The difficulty of this site is that it asks for several kinds of chemistry at once. A strand surface rich in tyrosine and leucine favors greasy, flat side chains, while the strand's own backbone offers hydrogen bonds and nearby acidic residues call for positive charge. The target is a DUF3592 domain-containing protein from Granulicella, and the binder is a nanobody whose three loops (CDR1, CDR2 and CDR3) face that surface. Every structure and every binding outcome below was computed, not measured in a laboratory.

Target sequence: MSVFSLVDFFPRFLRSRKREAALKLAANWPVLTAKLLTSIVVPKDIAAEEGSVLQAMQVESAYYFTLDGNYYGGHARSIPLSDSEAHRLVPQLAEDTPIQIRYNPQNPDETHTFATDNPGFPYVIWPM
Starting binder sequence: QVQLQESGGGLVQPGGSLRLSCAASGRDVSVLFEGWFRQAPGKGREFVASIFVKEGDTDYTDSVKGRFTISRDNAKNTMYLQMNNLKPEDTATYYCARSSKIGNRKKYENYDHWGQGTQVTVSS

Predicted complex (target, then binder):
């Protein structure tokens, strides 16, 4: 049974194109080194083909940086992981661990973290 | 839930000193900033001082620099504002506040927990 319909396809297609455009803009933003705050394990539900939900885990890391004496921050998340993988990673994510982030120079509250900017980071960064 | 309680306000002569305390109770594991704001009659809530809890970095509004000192005792989960050389224009209700979010620490909108306030009156 298909869970896909024309009504669902068009809005999903438009959201995908918007996300792709937003990521392309963020790729041109300035890069800087932020510092990690806390990292925690959070659940991530993944839709399965049969309509059920698979629960995975993600490591979520908060970070902060400064510009002109003002504090800004954001979050990064790992790709979906097993429970044991996610918990194994958290001890490797000490506060003040560097992370490369990009920020919108017109609105530094808007940030994005690319995996390609962080090849040695303890987890693979989720592009969302 | 975190609960904040100010103490140490009162009536003092110009040139005098007061030390305000802000004791926090309850469970709040995400504190990033603490601050003091004040509100004089007929005016909005004004930034006075802040501290970034993780690094101890402080900031002050210009009118209190050199006279006021914000500090924190992590073991007691208590923040202080030492106010020296008090002036009549320092008369206000003083509020302590906490934020669990990163943001501009001078904006009261970025603080999500507030005390009830303590009155400071500087008058001869």
């Amino acid at each position: 049974m298909s869970v896909f319909s024309l009504v669902d396809f068009f809005p999903r297609f438009l959201r995908s194109r918007k996300r792709e455009a937003a990521l392309k803009l963020a790729a041109n933003w300035p890069v800087l080194t932020a510092k990690l705050l806390t990292s925690i394990v959070v659940p991530k539900d993944i839709a399965a083909e049969e309509g059920s939900v698979l629960q995975a885990m993600q490591v979520e890391s908060a970070y902060y940086f400064t510009l002109d004496g003002n504090y800004y921050g954001g979050h990064a998340r790992s790709i979906p992981l097993s429970d044991s993988e996610a918990h194994r990673l958290v001890p490797q994510l000490a506060e003040d661990t560097p992370i490369q982030i990009r920020y919108n120079p017109q609105n530094p509250d808007e940030t994005h973290t690319f995996a390609t900017d962080n090849p040695g980071f303890p987890y693979v960064i989720w592009p969302m | 839930q975190v609960q904040l309680q100010e103490s140490g306000g009162g009536l003092v002569q110009p040139g005098g000193s007061l030390r305000l305390s802000c004791a926090a109770s309850g469970r709040d594991v995400s504190v990033l900033f603490e601050g003091w704001f004040r509100q004089a009659p007929g005016k909005g809530r004004e930034f006075v001082a802040s501290i970034f809890v993780k690094e101890g970095d402080t900031d002050y509004t210009d009118s209190v620099k050199g006279r006021f000192t914000i500090s924190r005792d992590n073991a007691k989960n208590t923040m202080y504002l030492q106010m020296n050389n008090l002036k009549p224009e320092d008369t206000a209700t003083y509020y302590c506040a906490r934020s669990s979010k990163i943001g501009n620490r001078k904006k009261y909108e970025n603080y999500d927990h507030w005390g009830q306030g303590t009155q400071v009156t500087v008058s001869s």

Residues are numbered sequentially along each chain, not by an antibody scheme. In the starting model, binder Leu32 and Phe33 in CDR1 sat against target Leu37 and Tyr71 respectively. In CDR2, Phe52 lay against target Tyr64 and Tyr71, Lys54 paired with the acids Glu95 and Asp96 while covering Leu37 and Tyr64, Glu55 hydrogen-bonded to Tyr64 but lay near like-charged Asp96, and Asp57 hydrogen-bonded to Tyr71. In CDR3, Ile102 filled the space among Leu37, Tyr64, Tyr71, Tyr72 and Gly73, and Arg105 rested on Tyr71.

Trial 1 combined Phe33Trp + Phe52Val + Asp57Met. In the presence of these replacements, binding to the target was predicted to be diminished, and the starting design remained the incumbent. The incumbent's Phe33 and Phe52 both covered Tyr71, Phe52 also reached Tyr64, and Asp57 hydrogen-bonded to Tyr71. The variant's placement was too uncertain to read new contacts. One likely factor is that valine has no ring to lay against the tyrosines.

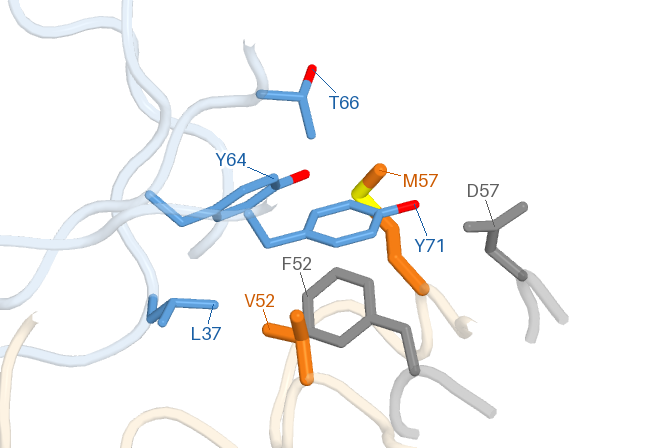
Phe52Val and Asp57Met near target Tyr64 and Tyr71, with the old side chains gray, the new ones orange and the target's residues blue. These views use one predicted model apiece and draw its polar contacts as dashes; the text counts only contacts that most of the models share.

Trial 2 combined Lys54Pro + Arg105Gln. Bearing these substitutions, the binder was predicted to bind the target much more strongly, and it became the incumbent. Pro54 kept only the contact with Leu37, giving up Tyr64 and both salt bridges. Gln105 stayed on Tyr71 and added side-chain hydrogen bonds to the backbone of Gly69 and Tyr71. Nearby, Asn104 settled against Asn70 and formed a backbone-to-backbone hydrogen bond with Tyr71, and Lys106 hydrogen-bonded to Asn70, though Ile102 lost Tyr71. The new hydrogen bonds probably outweighed the lost charge pairs, but the two replacements were not separated.

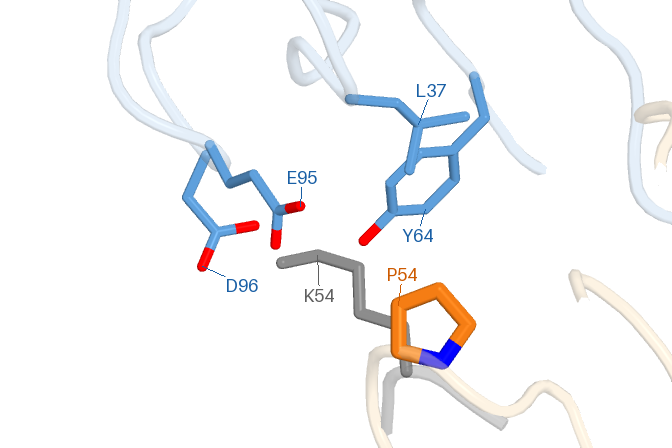
Lys54Pro near target Leu37, Tyr64, Glu95 and Asp96.

Trial 3 combined Ser30Arg + Glu34Gln + Asp57Ser. Versus the incumbent, the variant was predicted to bind better, and it took over that place. Ser30 had made no steady contact, whereas Arg30 formed a salt bridge with Glu95. Position 34 touched nothing steadily before or after. Ser57 kept only a slight contact with Tyr71 in place of Asp57's hydrogen bond. Glu55 now packed on Tyr64, while Gln105 no longer packed on Tyr71. The new pairing of opposite charges is a plausible source of the gain.

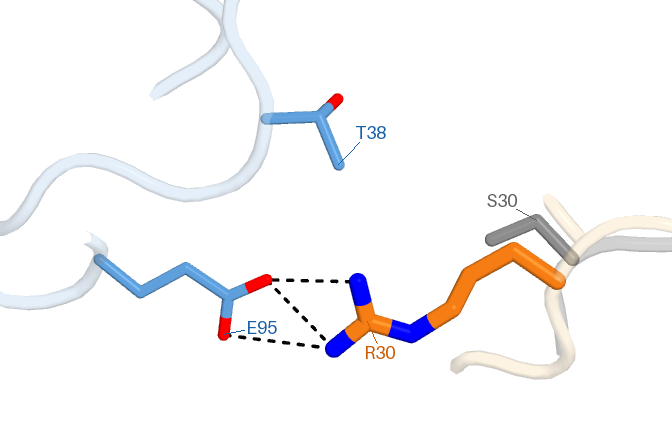
Ser30Arg near target Thr38 and Glu95.

Trial 4 combined Phe33Tyr + Glu55Leu + Asn104Gly. The variant was predicted to show far poorer binding, so the incumbent stayed. In the incumbent, Phe33 covered Tyr71, Glu55 paired with target Lys35 and both hydrogen-bonded to and packed on Tyr64, and Asn104 held Asn70 and the backbone of Tyr71. The model gave no reliable position for the replacements. Leucine carries no charge to answer Lys35, which may have contributed.

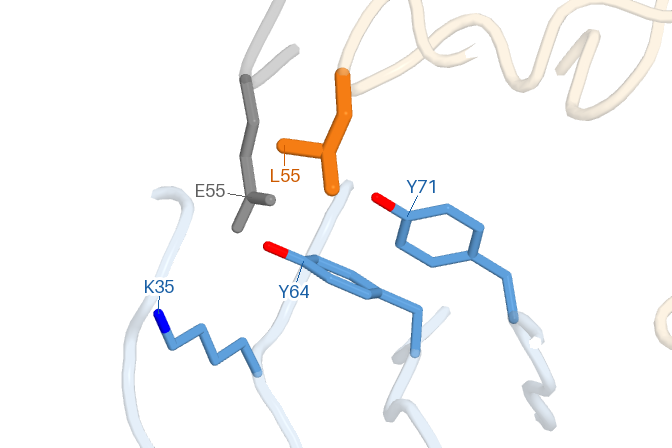
Glu55Leu near target Lys35, Tyr64 and Tyr71.

Trial 5 combined Arg30Lys + Phe33Lys + Pro54Leu. Provided these replacements were present, the binder's hold on the target was predicted to loosen greatly, and the incumbent was kept. It had Arg30 paired with Glu95, Phe33 on Tyr71 and Pro54 on Leu37; the variant's own contacts could not be read with confidence. Lys30 preserved the positive charge, so a likelier problem is Lys33, which put a charged chain where an aromatic ring had met Tyr71.

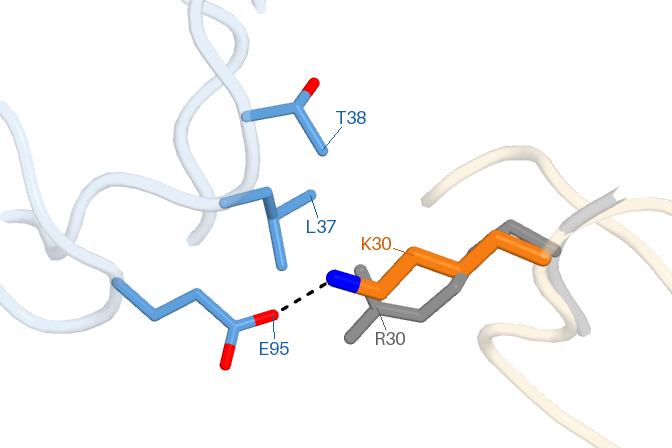
Arg30Lys near target Leu37, Thr38 and Glu95.

Trial 6 combined Ser57Tyr + Asp59Glu + Asn104Asp. With them, the hold of the binder on the target was predicted to loosen greatly, leaving the incumbent in place. There, Ser57 and Asp59 made only slight contacts, with Tyr71 and Gly69, while Asn104 was firmly engaged with Asn70 and Tyr71. No dependable arrangement emerged for the variant. Tyrosine is far bulkier than serine and may not have fitted at position 57.

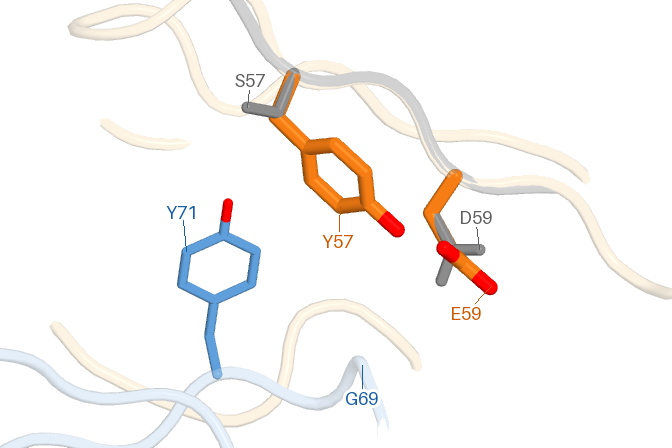
Ser57Tyr and Asp59Glu near target Gly69 and Tyr71, with the variant laid onto the earlier design's pose.

Trial 7 combined Asp59Glu + Ile102His + Asn104Tyr. In the presence of these replacements, binding to the target was predicted to be greatly diminished, and the incumbent stood. Its Ile102 packed among Leu37, Tyr64, Tyr72 and Gly73, beside Asn104's contacts with Asn70 and Tyr71. How the new side chains would sit remained unclear. Histidine is more polar than isoleucine, a probable disadvantage in so greasy a spot.

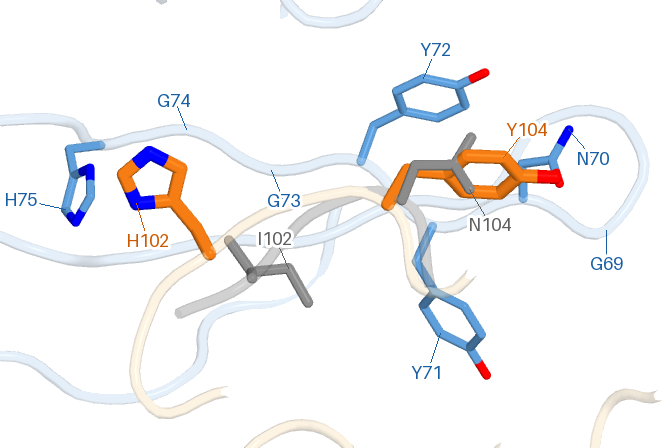
Ile102His and Asn104Tyr near target Asn70, Tyr71, Tyr72 and Gly73, with the variant laid onto the earlier design's pose.

Trial 8 combined Val31Thr + Gln105Arg. Bearing these substitutions, the binder was predicted to bind the target much less strongly, so the incumbent was retained. Position 31 had no steady contact with either residue. Arg105 packed on Tyr71 but lost Gln105's hydrogen bonds to the backbone of Gly69 and Tyr71. Asn104 also let go of Asn70 and the Tyr71 backbone, and Lys106 lost Asn70. A new hydrogen bond from Ser57 to Tyr71 and packing of Ile102 there apparently did not compensate for the lost hydrogen bonds.

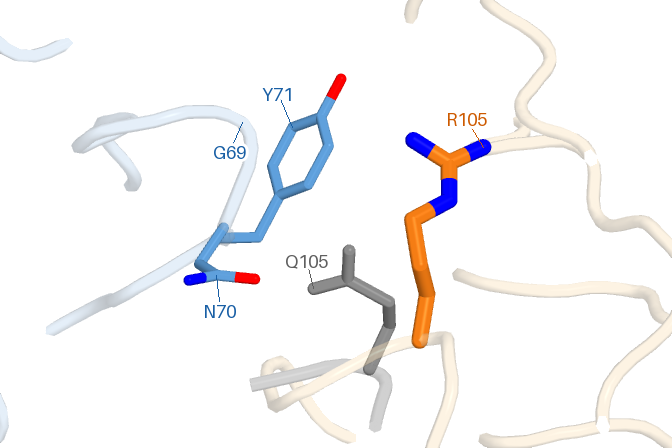
Gln105Arg near target Gly69, Asn70 and Tyr71.

Trial 9 combined Arg30Asn + Leu32Gly + Lys106Arg. Versus the incumbent, the variant was predicted to bind far worse, and it was set aside. The incumbent used Arg30 to pair with Glu95 and Lys106 to hydrogen-bond to Asn70, with Leu32 making a light contact with Leu37. The variant's contacts were not resolved reliably. Asparagine has no charge with which to pair Glu95, a likely part of the loss.

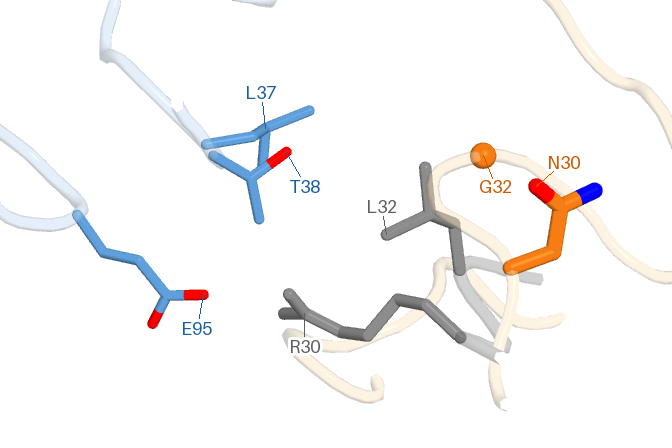
Arg30Asn and Leu32Gly near target Leu37, Thr38 and Glu95.

Trial 10 combined Leu32Tyr + Phe52Ala + Gly103Val. The variant was predicted to show far poorer binding, and the incumbent remained. Phe52 had spanned Tyr64 and Tyr71, whereas Leu32 and Gly103 had only grazed Leu37 and Tyr71. The prediction left the new interface undefined. Alanine is too small to replace the phenylalanine ring, which may account for some of the drop.

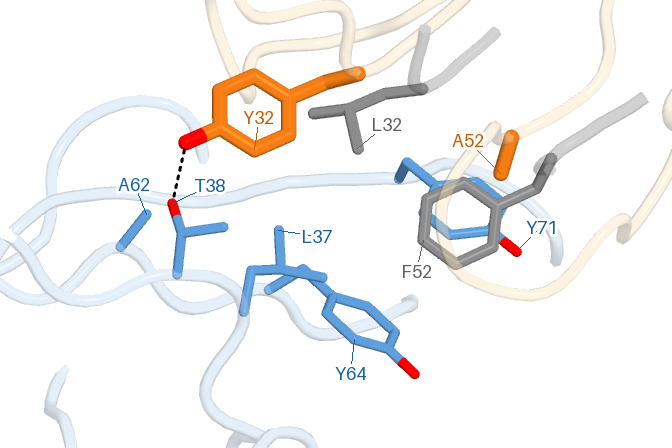
Phe52Ala and Leu32Tyr near target Leu37, Ala62, Tyr64 and Tyr71.

Trial 11 combined Leu32Trp + Phe52Arg + Ile102Val. Provided these replacements were present, the binder's hold was predicted to loosen greatly, so the incumbent was kept. The whole binder shifted. Trp32 packed on Leu37 and Ala62, but Arg52 kept Tyr71 without Tyr64, and Val102 met only Gly73 and Gly74. Asn104 packed on Tyr72 and its backbone hydrogen-bonded to Asp109, as did Asn110. In exchange, Arg30 lost Glu95, Phe33 lost Tyr71 and Glu55 lost Lys35. The new contacts seemingly could not repay those losses.

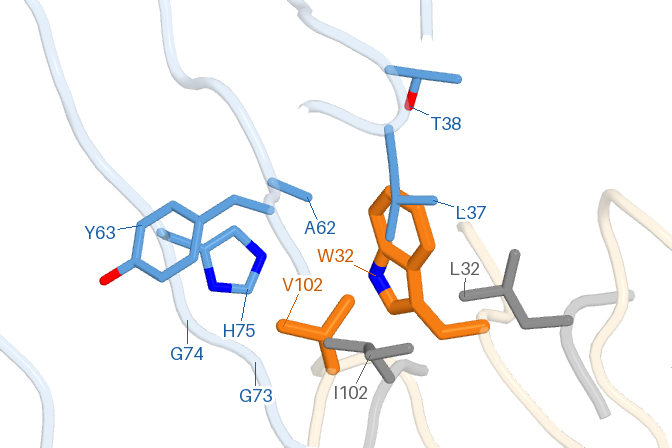
Ile102Val and Leu32Trp near target Leu37, Ala62, Gly73 and Gly74.

Trial 12 combined Arg30Leu + Phe33Tyr + Asn104Lys. With them, the hold of the binder on the target was predicted to loosen greatly, and the incumbent stayed. Leu30 lost the Glu95 salt bridge and merely brushed Thr38, and Tyr33 made only a slight contact with Tyr71. Lys104 gained a salt bridge with Asp109 but gave up Asn70 and the Tyr71 backbone. Glu55 and Ser57 picked up contacts with Tyr71, while Gln105 and Lys106 lost their hydrogen bonds. One new charge pair was probably a poor exchange for that network.

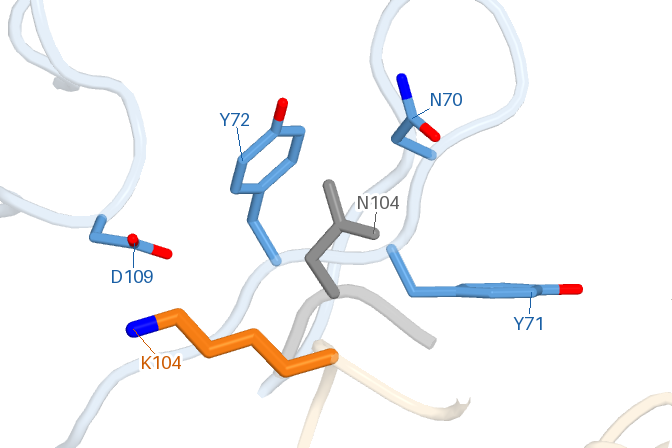
Asn104Lys near target Asn70, Tyr71, Tyr72 and Asp109.

Trial 13 combined Gly56Asp + Ser99Ala + Lys101Glu. In the presence of these replacements, binding to the target was predicted to be enhanced, and the variant became the incumbent. None of the three positions touched the target steadily before or after. The one gain was at Ser57, which now hydrogen-bonded to Tyr71. That contact may have helped, but the contacts do not show how the replacements produced it or the improvement.

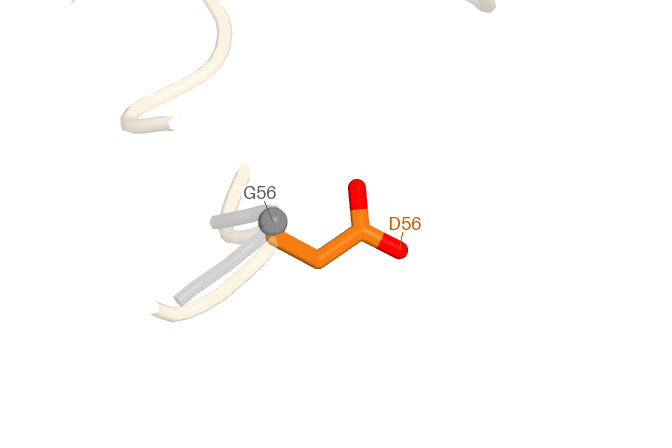
Gly56Asp, with no target residue close enough to be drawn.

Trial 14 combined Phe33Gln + Phe52Leu + Gly103Ser. Bearing these substitutions, the binder was predicted to bind the target much less strongly, and the incumbent held its place. Gln33 made no steady contact, Leu52 kept Tyr71 but not Tyr64, and Ser103 only skimmed Tyr71, Tyr72, Gly73 and Asp109. The binder shifted, moving Arg30 from Glu95 to Glu60 and Ile40 and costing Glu55 its contacts with Lys35 and its packing on Tyr64. Ile102 gained a backbone-to-backbone hydrogen bond with Gly73. Losing two aromatic rings probably weakened the grip on the tyrosines.

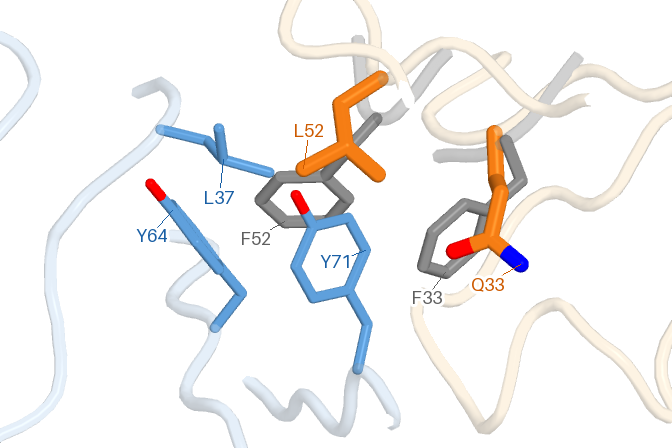
Phe52Leu and Phe33Gln near target Leu37, Tyr64 and Tyr71, with the old binder laid onto the new pose.

Trial 15 combined Ile102Thr + Asn104Thr. Versus the incumbent, the variant was predicted to bind far worse and was not carried forward. In the incumbent, Ile102 packed on Leu37, Tyr64 and Gly73, while Asn104 packed on and hydrogen-bonded to Asn70 and joined the Tyr71 backbone. The variant's pose was too doubtful to interpret. Threonine is smaller and more polar than isoleucine, so it would be expected to fill the greasy space less well.

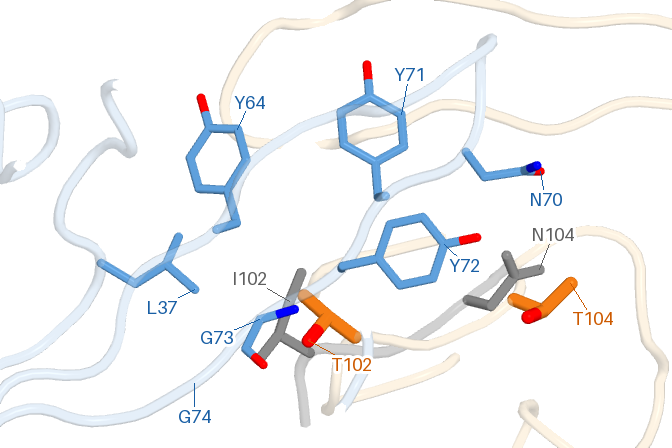
Ile102Thr and Asn104Thr near target Leu37, Tyr64, Asn70, Tyr71 and Gly73.

Trial 16 combined Phe33Ile + Phe52Trp. The variant was predicted to show far poorer binding, and the incumbent stayed. Trp52 kept Tyr64 and Tyr71 and added Leu37, yet Ile33 lost steady contact with the target altogether. Isoleucine is greasy but has no aromatic ring, which may explain why Phe33's contact with Tyr71 vanished.

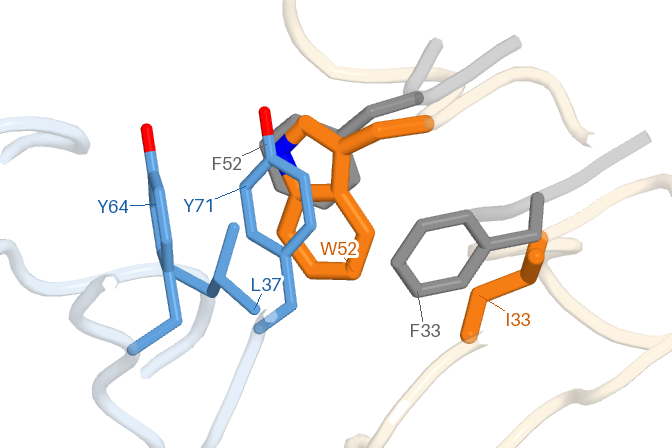
Phe52Trp and Phe33Ile near target Leu37, Tyr64 and Tyr71.

Trial 17 combined Gln105Arg + Lys106Arg. Provided both were present, the binder's hold was predicted to loosen greatly, so the incumbent was retained. Arg105 packed on Tyr71 but lost the hydrogen bonds to the backbone of Gly69 and Tyr71, and Arg106 lost Asn70. Ser57's hydrogen bond to Tyr71 and Asn104's backbone link also disappeared. Glu55 gained a hydrogen bond to Tyr71, and Ile102 packed on Tyr71 and Tyr72. As in trial 8, packing by arginine seemed no substitute for glutamine's hydrogen bonds.

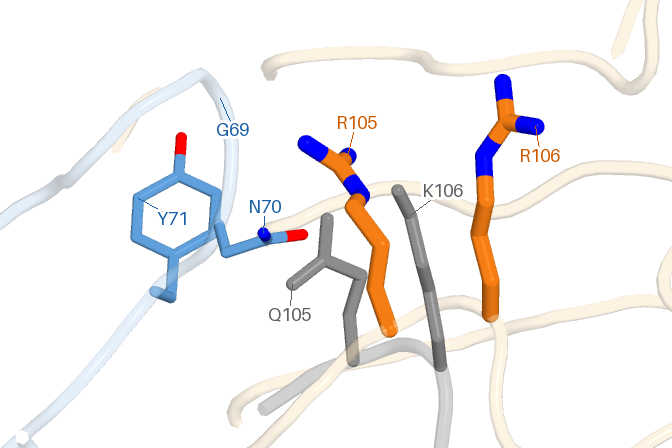
Gln105Arg and Lys106Arg near target Gly69, Asn70 and Tyr71.

Trial 18 combined Arg30Asn + Ser57Arg + Asn104Asp. With them, the hold of the binder on the target was predicted to loosen greatly, and the incumbent was unchanged. Asn30 lost Glu95 and only grazed Thr38, Arg57 traded a hydrogen bond for a faint touch on Tyr71, and Asp104 barely met Asn70 and Tyr71. Gln105 lost the Tyr71 backbone and Lys106 lost Asn70, although Ile102 gained Tyr71 and Tyr72. The loss of Arg30's positive charge probably contributed.

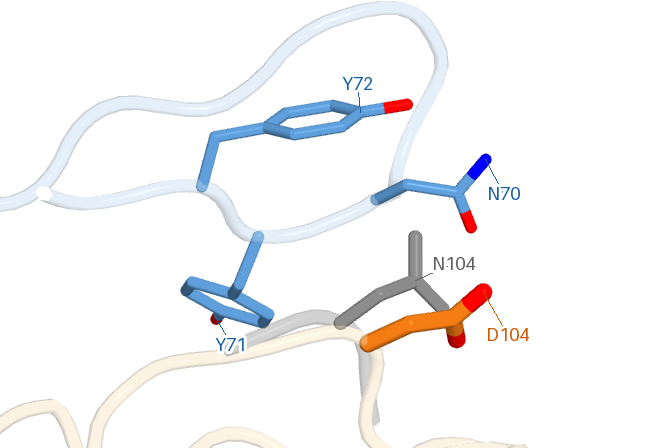
Asn104Asp near target Asn70, Tyr71 and Tyr72.

The best design overall was the one from trial 13, predicted to bind far more strongly than the starting nanobody.

Final binder sequence: QVQLQESGGGLVQPGGSLRLSCAASGRDVRVLFQGWFRQAPGKGREFVASIFVPEDSTDYTDSVKGRFTISRDNAKNTMYLQMNNLKPEDTATYYCARASEIGNQKKYENYDHWGQGTQVTVSS

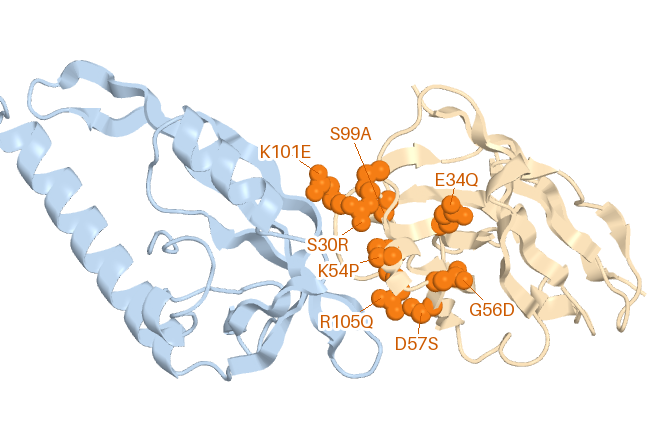
The whole final complex, with the target pale blue, the binder pale orange and the side chains that differ from the start shown as orange spheres.

The predictions favor a binder that meets this target with a greasy, aromatic center and a ring of specific polar contacts. Every trial changed at least two positions, so these lessons describe patterns, not isolated effects. Phe33 and Phe52 cover Tyr71, with Phe52 also reaching Tyr64; every replacement tried at either position came in a losing combination, although Trp52 kept its contacts and may not have been at fault. Ile102 suits the space by Leu37, Tyr64 and Gly73, where histidine, threonine and even valine accompanied losses. Leu32 adds a smaller greasy contact with Leu37.

Around that center, position 30 wants a positive charge for Glu95; arginine served well, and lysine was never tested apart from other disruptive changes. Glu55 answers Lys35 and Tyr64. Position 57 seems to want a small polar residue such as serine, as methionine, tyrosine and arginine all fared badly in company. In CDR3, Asn104 and Lys106 hold Asn70, Asn104 and Gln105 engage the backbone around Tyr71, and Lys107 pairs with Asp109. Gln105 has the most consistent support, since returning to arginine accompanied a large predicted loss with two different partners.

What to avoid is trading these hydrogen bonds for bulk or charge, removing the rings over the tyrosines, or accepting a new salt bridge that costs the CDR3 network. Positions away from the contact surface, such as 56, 99 and 101, may still be worth exploring, though the contacts do not explain why changing them helped.